Redesigning a minibinder against a Staphylococcus sugar-phosphate isomerase

The target was an RpiB/LacA/LacB family sugar-phosphate isomerase from Staphylococcus.

Target sequence: MKLYLNATTKGQALKEKLLSFLVAKGHDVVDLTSSEDGDDVFKVTQQTVMKIQSDLESKAIIVDDYGIAPFIIANKYKHIICASVSDEQSSKMTRRHNNTNIIVLGSEIIGATLVQNCADAFFKADYDAGRHQIRIDMLNHMC

Starting binder: SSGVISDEEFDAALMEMIEKFEAEMKQILADGGPDIKRKAKALLREMSKEAFALVKKRRQNEDNN

Co-folded model of the target and the binder:
């Protein structure tokens, strides 16, 4: 599963720490961040959305100062379910309940360690749910 | 009526939401105090509810056409 990572200028420092963490964990991460577009939240969001729309199995994370504008903008696009996430549990639950494909994190709201946990939970929740279902099906078959 | 939303009304509602929630967040941070994190989290939760409700109305309109 491919993970796209983007940020506005305000979220860039936290995005760099998140990028290093996700690469170290072995995730297939593509950094979309551009120095030309970082001050344009509409363009940052649109570029991220276009990647998800071209590969609906992919997921994305956008880092901003509050995560308000990217969240609201992303949700106008068809096939996009974007959530604003402030903790690890919310990141996990939004995948399970809403089939979220983009999460937005606020650098002014969430610290670097919690951002790493939120990103990992977002990615793992989809994978864990699939394995859990397979395990249940195998048990039911044996009975 | 209130159950049907045009493209123009949808775009206006999105822009109004951005202005509203960014202004409220800026005010929360400017006010400070011991509740700043709780207030910010609650605002983001309220924002999510309003945004999903607006998107749901938009999708219902598209399905009916």
């Amino acid at each position: 599963m491919k993970l796209y990572l983007n940020a506005t200028t305000k979220g860039q420092a936290l995005k760099e720490k998140l990028l290093s963490f996700l690469v170290a964990k072995g995730h297939d991460v593509v950094d979309l961040t551009s120095s030309e577009d970082g001050d344009d939240v509409f363009k940052v969001t649109q570029q991220t959305v276009m990647k998800i729309q071209s590969d609906l199995e992919s997921k994305a994370i956008i880092v901003d100062d509050y995560g308000i504008a990217p969240f609201i903008i992303a949700n106008k696009y068809k096939h996009i379910i974007c959530a604003s996430v402030s903790d690890e549990q919310s990141s996990k639950m939004t995948r399970r309940h809403n089939n979220t494909n983009i999460i937005v994190l606020g650098s002014e709201i969430i610290g670097a360690t919690l951002v790493q946990n939120c990103a990992d939970a977002f990615f793992k929740a989809d994978y864990d749910a699939g394995r859990h279902q397979i395990r249940i099906d195998m048990l039911n078959h044996m009975c | 009526s209130s159950g049907v939303i045009s493209d123009e009304e949808f775009d206006a509602a999105l822009m109004e939401m951005i202005e509203k929630f960014e202004a409220e967040m800026k005010q929360i941070l400017a006010d400070g105090g011991p509740d700043i994190k709780r207030k910010a989290k609650a605002l983001l939760r309220e924002m999510s509810k309003e945004a999903f409700a607006l998107v749901k109305k938009r999708r219902q309109n598209e399905d009916n056409n």

All structures and outcomes here came from computational predictions, not from measurements.

In the first step, predicted binding stayed level when the binder's phenylalanine 52 was changed to asparagine. The ring, on the second helix, had only grazed the target's Phe71, Asn75 and Cys82, so there was probably little to lose, although asparagine found no lasting contact. The starting design remained the current lead.

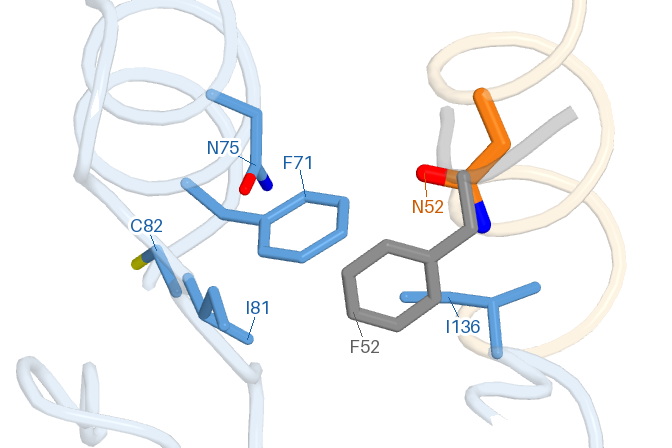
Phenylalanine 52 to asparagine near the target's Phe71, Asn75 and Cys82, with the old side chain gray, the new one orange and target residues blue. The close-ups each come from a single predicted structure, whose polar contacts are dashed; a bond that most other predictions lack is treated as absent in the text.

Versus the current lead, glutamate 22 to methionine with lysine 41 to arginine was predicted to bind worse. Met22, on the first helix, kept the target's Ile68 and reached its Tyr66. On the second helix, Arg41 rested against the target's Ser86 without the salt bridge lysine had made to its Asp87. That loss may have mattered, but the replacements were not tested separately.

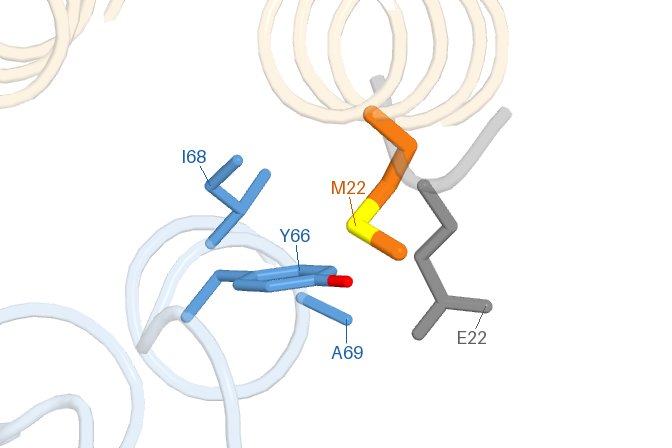
Glutamate 22 to methionine, with the target's Tyr66, Ile68 and Ala69.

For lysine 26 to glutamine, the computed affinity held steady. Glutamine settled against the target's Tyr66, which lysine had only brushed, but the closer contact earned no place in the lead.

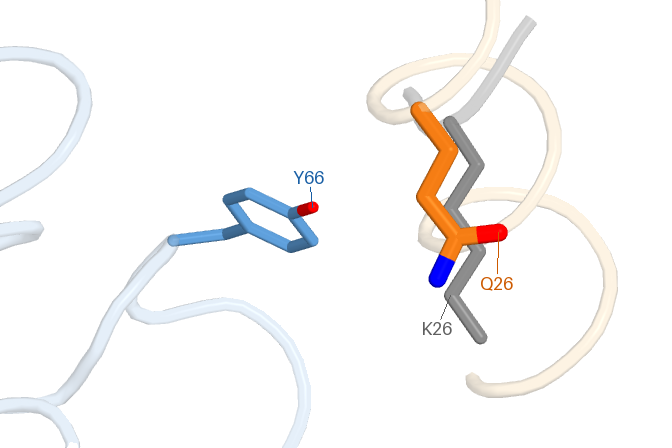
Lysine 26 to glutamine, beside the target's Tyr66.

Bearing leucine 14 to tryptophan and serine 48 to isoleucine, the binder was predicted to bind far less strongly. Leu14 had lain against the target's Ile72 and Lys76, and Ser48 against its Phe71. The variant could not be placed reliably on the target. Both new side chains were bulkier, so either might have crowded the interface.

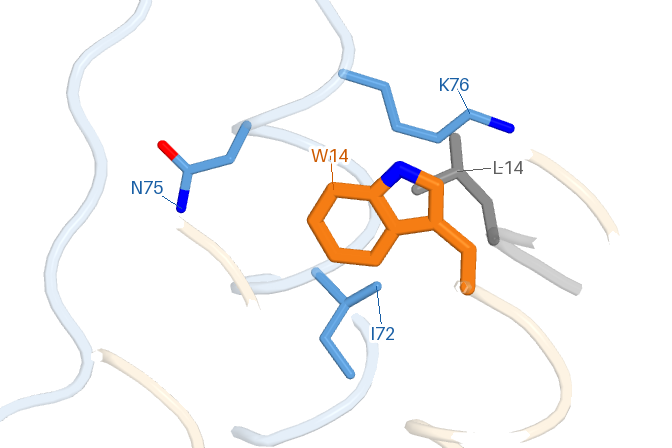
Leucine 14 to tryptophan, with the target's Ile72, Asn75 and Lys76.

With methionine 25 to leucine, modelled affinity was far lower, and the binding arrangement was again uncertain. Met25 had stretched from the first helix across the target's Tyr66, Ile68 and Ile109. Leucine is also hydrophobic, but shorter and branched, which suggested that this spot depended on methionine's reach and flexibility.

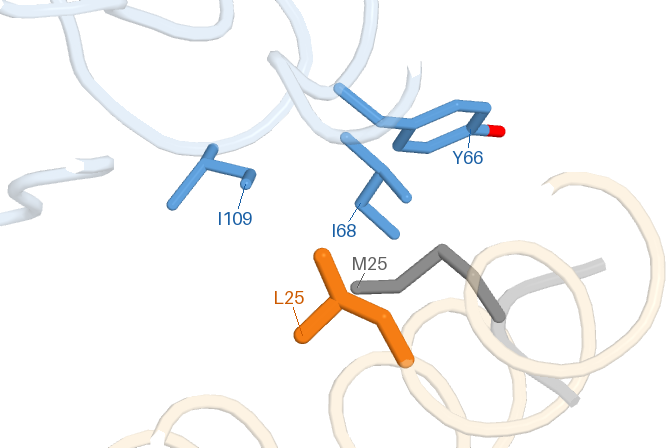
Methionine 25 to leucine, among the target's Tyr66, Ile68 and Ile109.

Given arginine 59 to alanine, predicted binding stayed about level. Arginine, late in the second helix, had hydrogen-bonded to the backbone of the target's Ile80, while alanine made no consistent contact. That bond apparently added little, perhaps because water could take its place. The lead kept arginine.

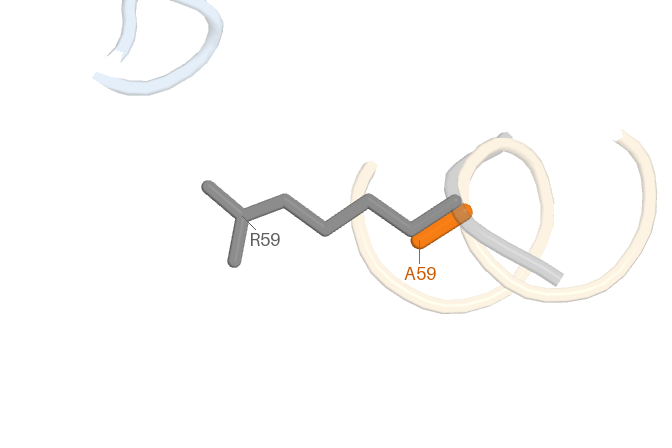
Arginine 59 to alanine, with the old binder overlaid on the new pose and no target residue near enough to draw.

Against the current lead, alanine 51 to valine was expected to bind better. Alanine had touched the target's Phe71, and valine reached its Ile72 as well. The extra methyl groups plausibly filled spare room between the second helix and this hydrophobic surface. Val51 was carried forward.

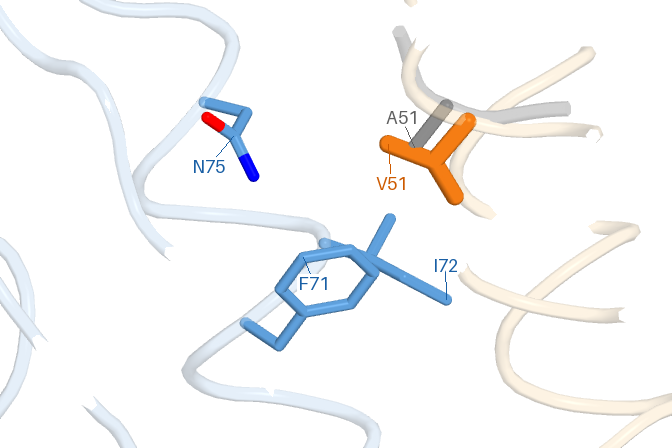
Alanine 51 to valine, with the target's Phe71, Ile72 and Asn75.

For glutamate 22 to leucine, modelled affinity held steady. In the current lead, Glu22 leaned on the target's Ile68 but sat near its similarly charged Asp64 and Asp65. Leucine kept the contact and removed the charge, so the repulsion seemed a minor cost. Glutamate stayed.

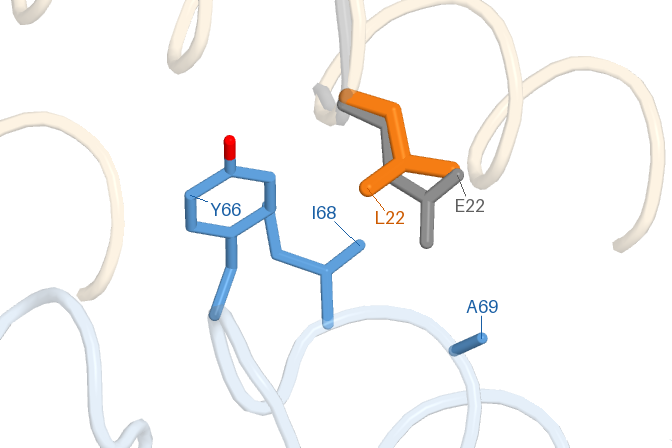
Glutamate 22 to leucine, near the target's Tyr66, Ile68 and Ala69.

Carrying aspartate 11 to leucine and leucine 44 to threonine, the binder was predicted to bind much less strongly. Position 11 gave up a salt bridge to the target's Lys76 for a glancing touch on its Phe42. Position 44 left the target's Ile68 and Ile109 for its Ser84. Either loss could have been responsible, and a new contact between the binder's Met17 and the target's Ile72 did not compensate.

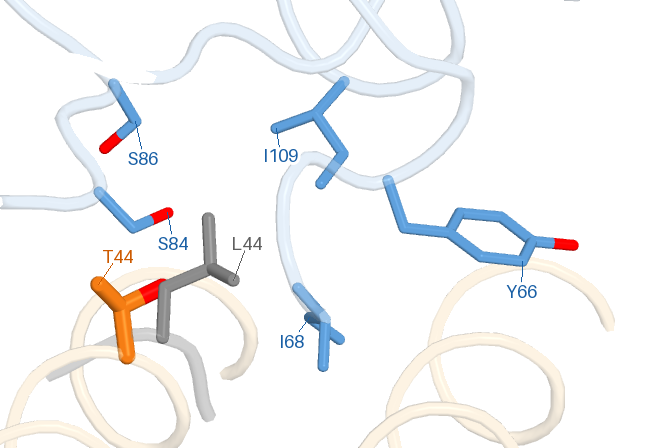
Leucine 44 to threonine, with the target's Ile68, Ser84 and Ile109.

With phenylalanine 21 to leucine and glutamate 22 to aspartate, computed affinity was lower. Leu21 still met the target's Ile68, but the shorter Asp22 only skimmed that residue and the target's Tyr66. Shrinking both neighbours may have left Ile68 less well covered.

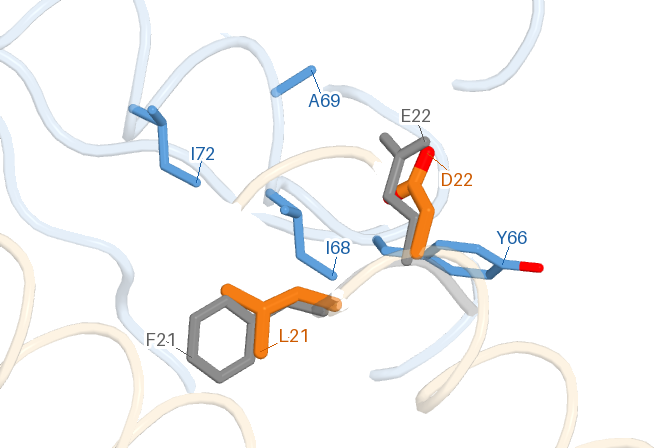
Phenylalanine 21 to leucine and glutamate 22 to aspartate, with the target's Tyr66, Ile68, Ala69 and Ile72.

Given glutamate 22 to tryptophan and lysine 26 to phenylalanine, predicted binding dropped. Trp22 kept the contact with the target's Ile68, while Phe26 lost lysine's faint touch on its Tyr66. The large rings found no new partners, though the contacts did not clearly explain the decline.

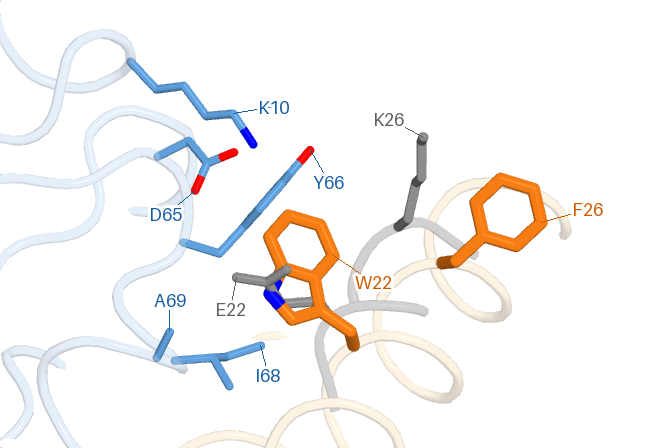
Glutamate 22 to tryptophan and lysine 26 to phenylalanine, near the target's Asp65, Tyr66 and Ile68.

Versus the current lead, methionine 15 to alanine with alanine 40 to glutamate was predicted to bind about equally well. Ala15 let go of the target's Phe42, and position 40 still just brushed its Ile109. Elsewhere, the binder's Glu22 reached the target's Tyr66, and the binder's Lys37 hydrogen-bonded to the backbone of that Ile109. These gains may have offset the loss, but neither replacement was kept.

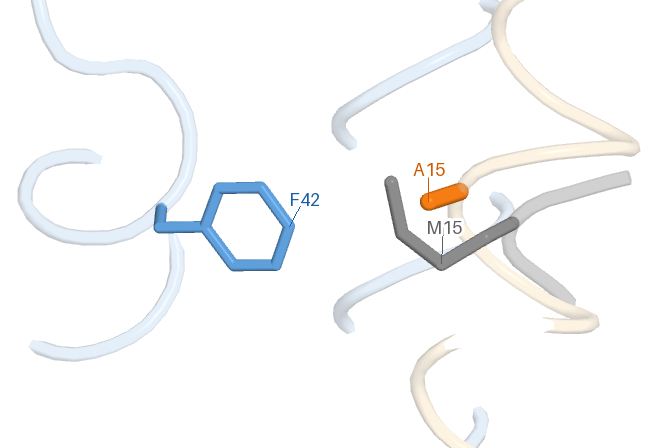
Methionine 15 to alanine, beside the target's Phe42.

For valine 55 to isoleucine, computed affinity held steady. Both side chains rested on the target's Asn75, which the binder's Phe52 now also contacted. Extra hydrocarbon probably offered little against this polar residue, and valine stayed.

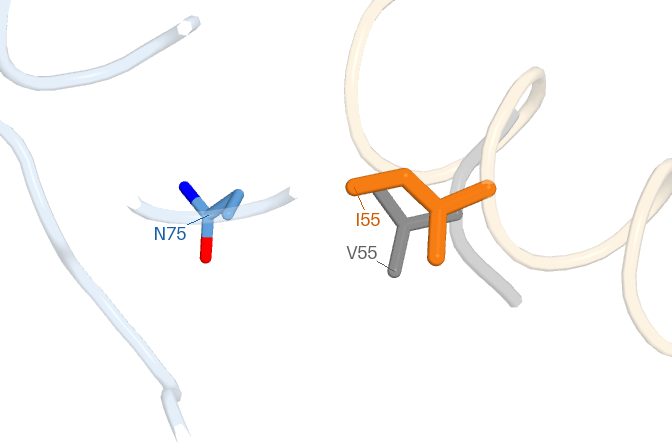
Valine 55 to isoleucine, beside the target's Asn75.

Bearing serine 48 to leucine, the binder was expected to bind less strongly. Serine had sat lightly against the target's Phe71 and Ser84. Leucine pressed on Phe71, but the binder's Phe52 lost its own contact with that ring, suggesting that the branched side chain had disturbed the fit. New contacts from the binder's Met17 and Glu22 to the target's Ile72 and Tyr66, respectively, did not make up for it.

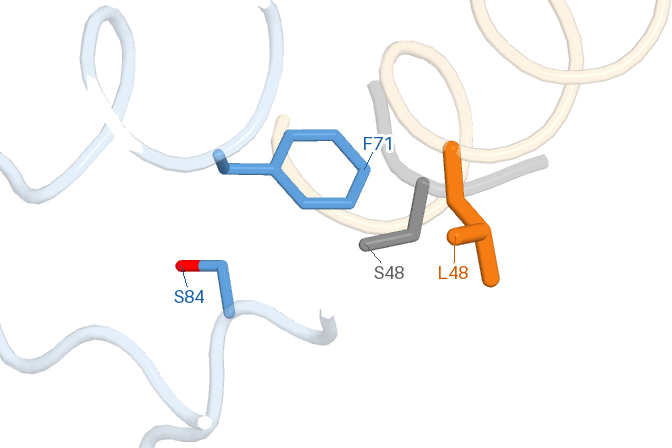
Serine 48 to leucine, with the target's Phe71 and Ser84.

With leucine 29 to isoleucine and methionine 47 to serine, modelled affinity was lower. Ile29 preserved the contact with the target's Tyr66. Met47 had spanned the target's Ile68, Phe71 and Ile72, whereas serine scarcely reached Phe71, and the binder's Phe52 also came off that ring. Uncovering this hydrophobic patch seemed the likelier cause, though it was not tested alone.

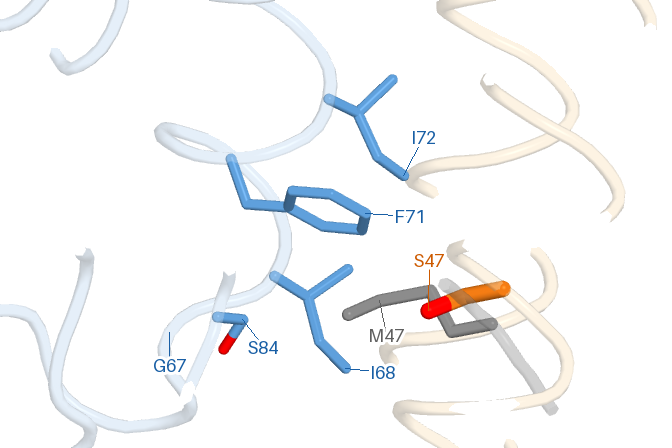
Methionine 47 to serine, with the target's Ile68, Phe71 and Ile72.

Given methionine 15 to isoleucine and leucine 44 to proline, predicted binding fell. Ile15 only grazed the target's Phe42, and Pro44 traded the target's Ile68 and Ile109 for a faint touch on its Ser84. The binder's Leu29 picked up that Ile109, but its Phe52 lost the target's Phe71. Reduced hydrophobic contact could have contributed, as could proline's tendency to disrupt a helix.

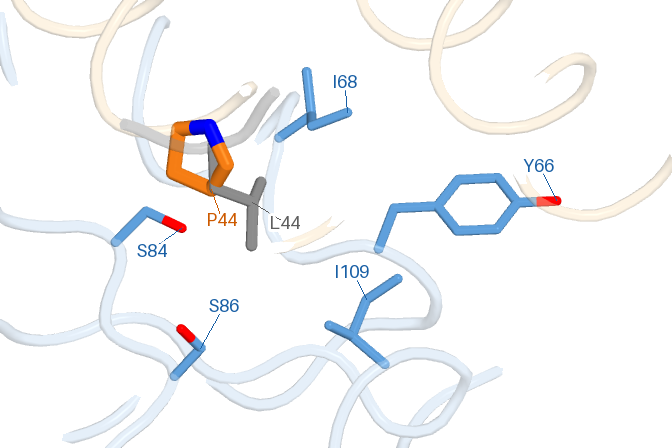
Leucine 44 to proline, with the target's Ile68, Ser84 and Ile109.

Against the current lead, phenylalanine 52 to tyrosine with arginine 58 to lysine was predicted to bind better. Tyr52 kept the ring contact with the target's Phe71 and added a hydrogen bond to the backbone of its Cys82. Neither side chain at position 58 held onto the target. The new bond was a plausible explanation, though the pair was never separated. Both replacements joined Val51 in the lead.

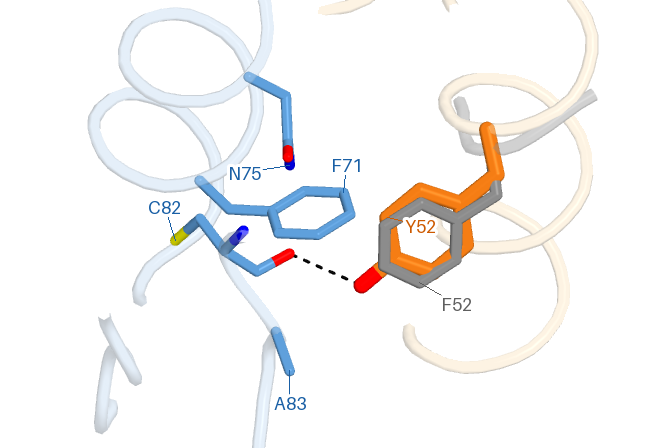
Phenylalanine 52 to tyrosine, with the target's Phe71, Asn75, Cys82 and Ala83.

For phenylalanine 10 to tyrosine with serine 48 to glutamine, computed affinity held steady. Phe10 had lain against the target's Lys76, but tyrosine only skimmed that residue and its neighbour Asn75. Gln48 kept the target's Phe71 and reached its Ser84, hydrogen-bonding to the backbone there. A loss and a gain may have cancelled, and the lead was unchanged.

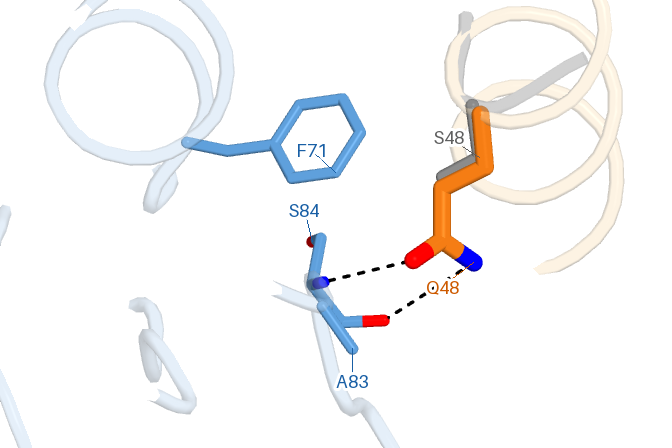
Serine 48 to glutamine, with the target's Phe71, Ala83 and Ser84.

Bearing lysine 37 to histidine and serine 48 to glutamine, the binder was predicted to bind with about the same strength. His37 hydrogen-bonded to the backbone of the target's Ile109, where lysine had had no stable contact. Gln48 repeated its bond to the target's Ser84, and the binder's Glu22 met the target's Tyr66. The contacts did not explain why these additions brought no gain, and neither replacement was kept.

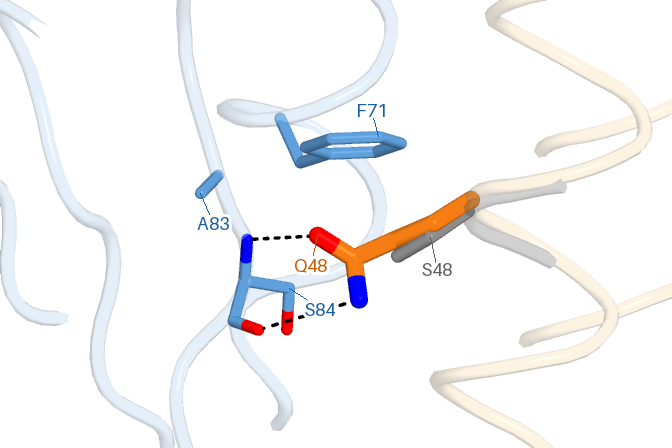
Serine 48 to glutamine, near the target's Phe71, Ala83 and Ser84.

The best design overall carried alanine 51 to valine, phenylalanine 52 to tyrosine and arginine 58 to lysine. It was predicted to bind far better than the start, with a confidently modelled interface.

Final binder: SSGVISDEEFDAALMEMIEKFEAEMKQILADGGPDIKRKAKALLREMSKEVYALVKKKRQNEDNN

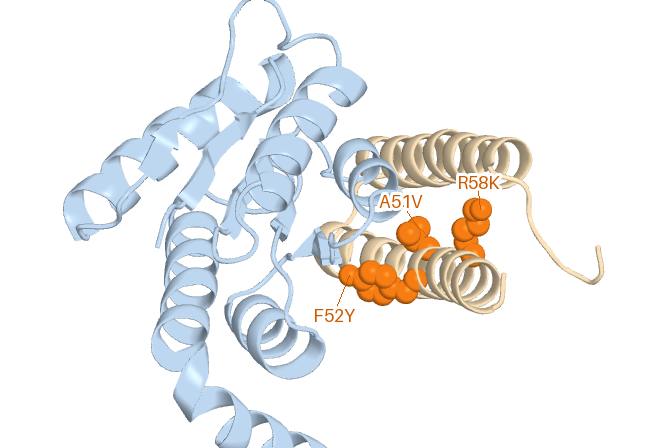
The final complex, with the target pale blue, the binder pale orange and side chains that differ from the start as orange spheres.

The predictions favored close hydrophobic cover of the target's Tyr66, Ile68, Phe71, Ile72 and Ile109. On the binder, the clearest preferences were flexible methionine at 25 and compact valine at 51. Replacements in pairs also pointed, less certainly, to aliphatic side chains at 14, 44 and 47, a ring at 21, an acid at 11 facing the target's Lys76, and tyrosine at 52 reaching the backbone of its Cys82. The binder's Ile18 lay against the target's Ala69, Ile72 and Ile73 but was never varied.

Binder position 48 accepted polar serine or glutamine, while 22, 26, 55 and 59 each tolerated a replacement. The predictions argued against leucine at 25 or 48 and, with the same caution about pairs, against tryptophan at 14, small polar residues at 44 or 47, and proline at 44. Extra hydrogen bonds alone did not reliably improve predicted binding.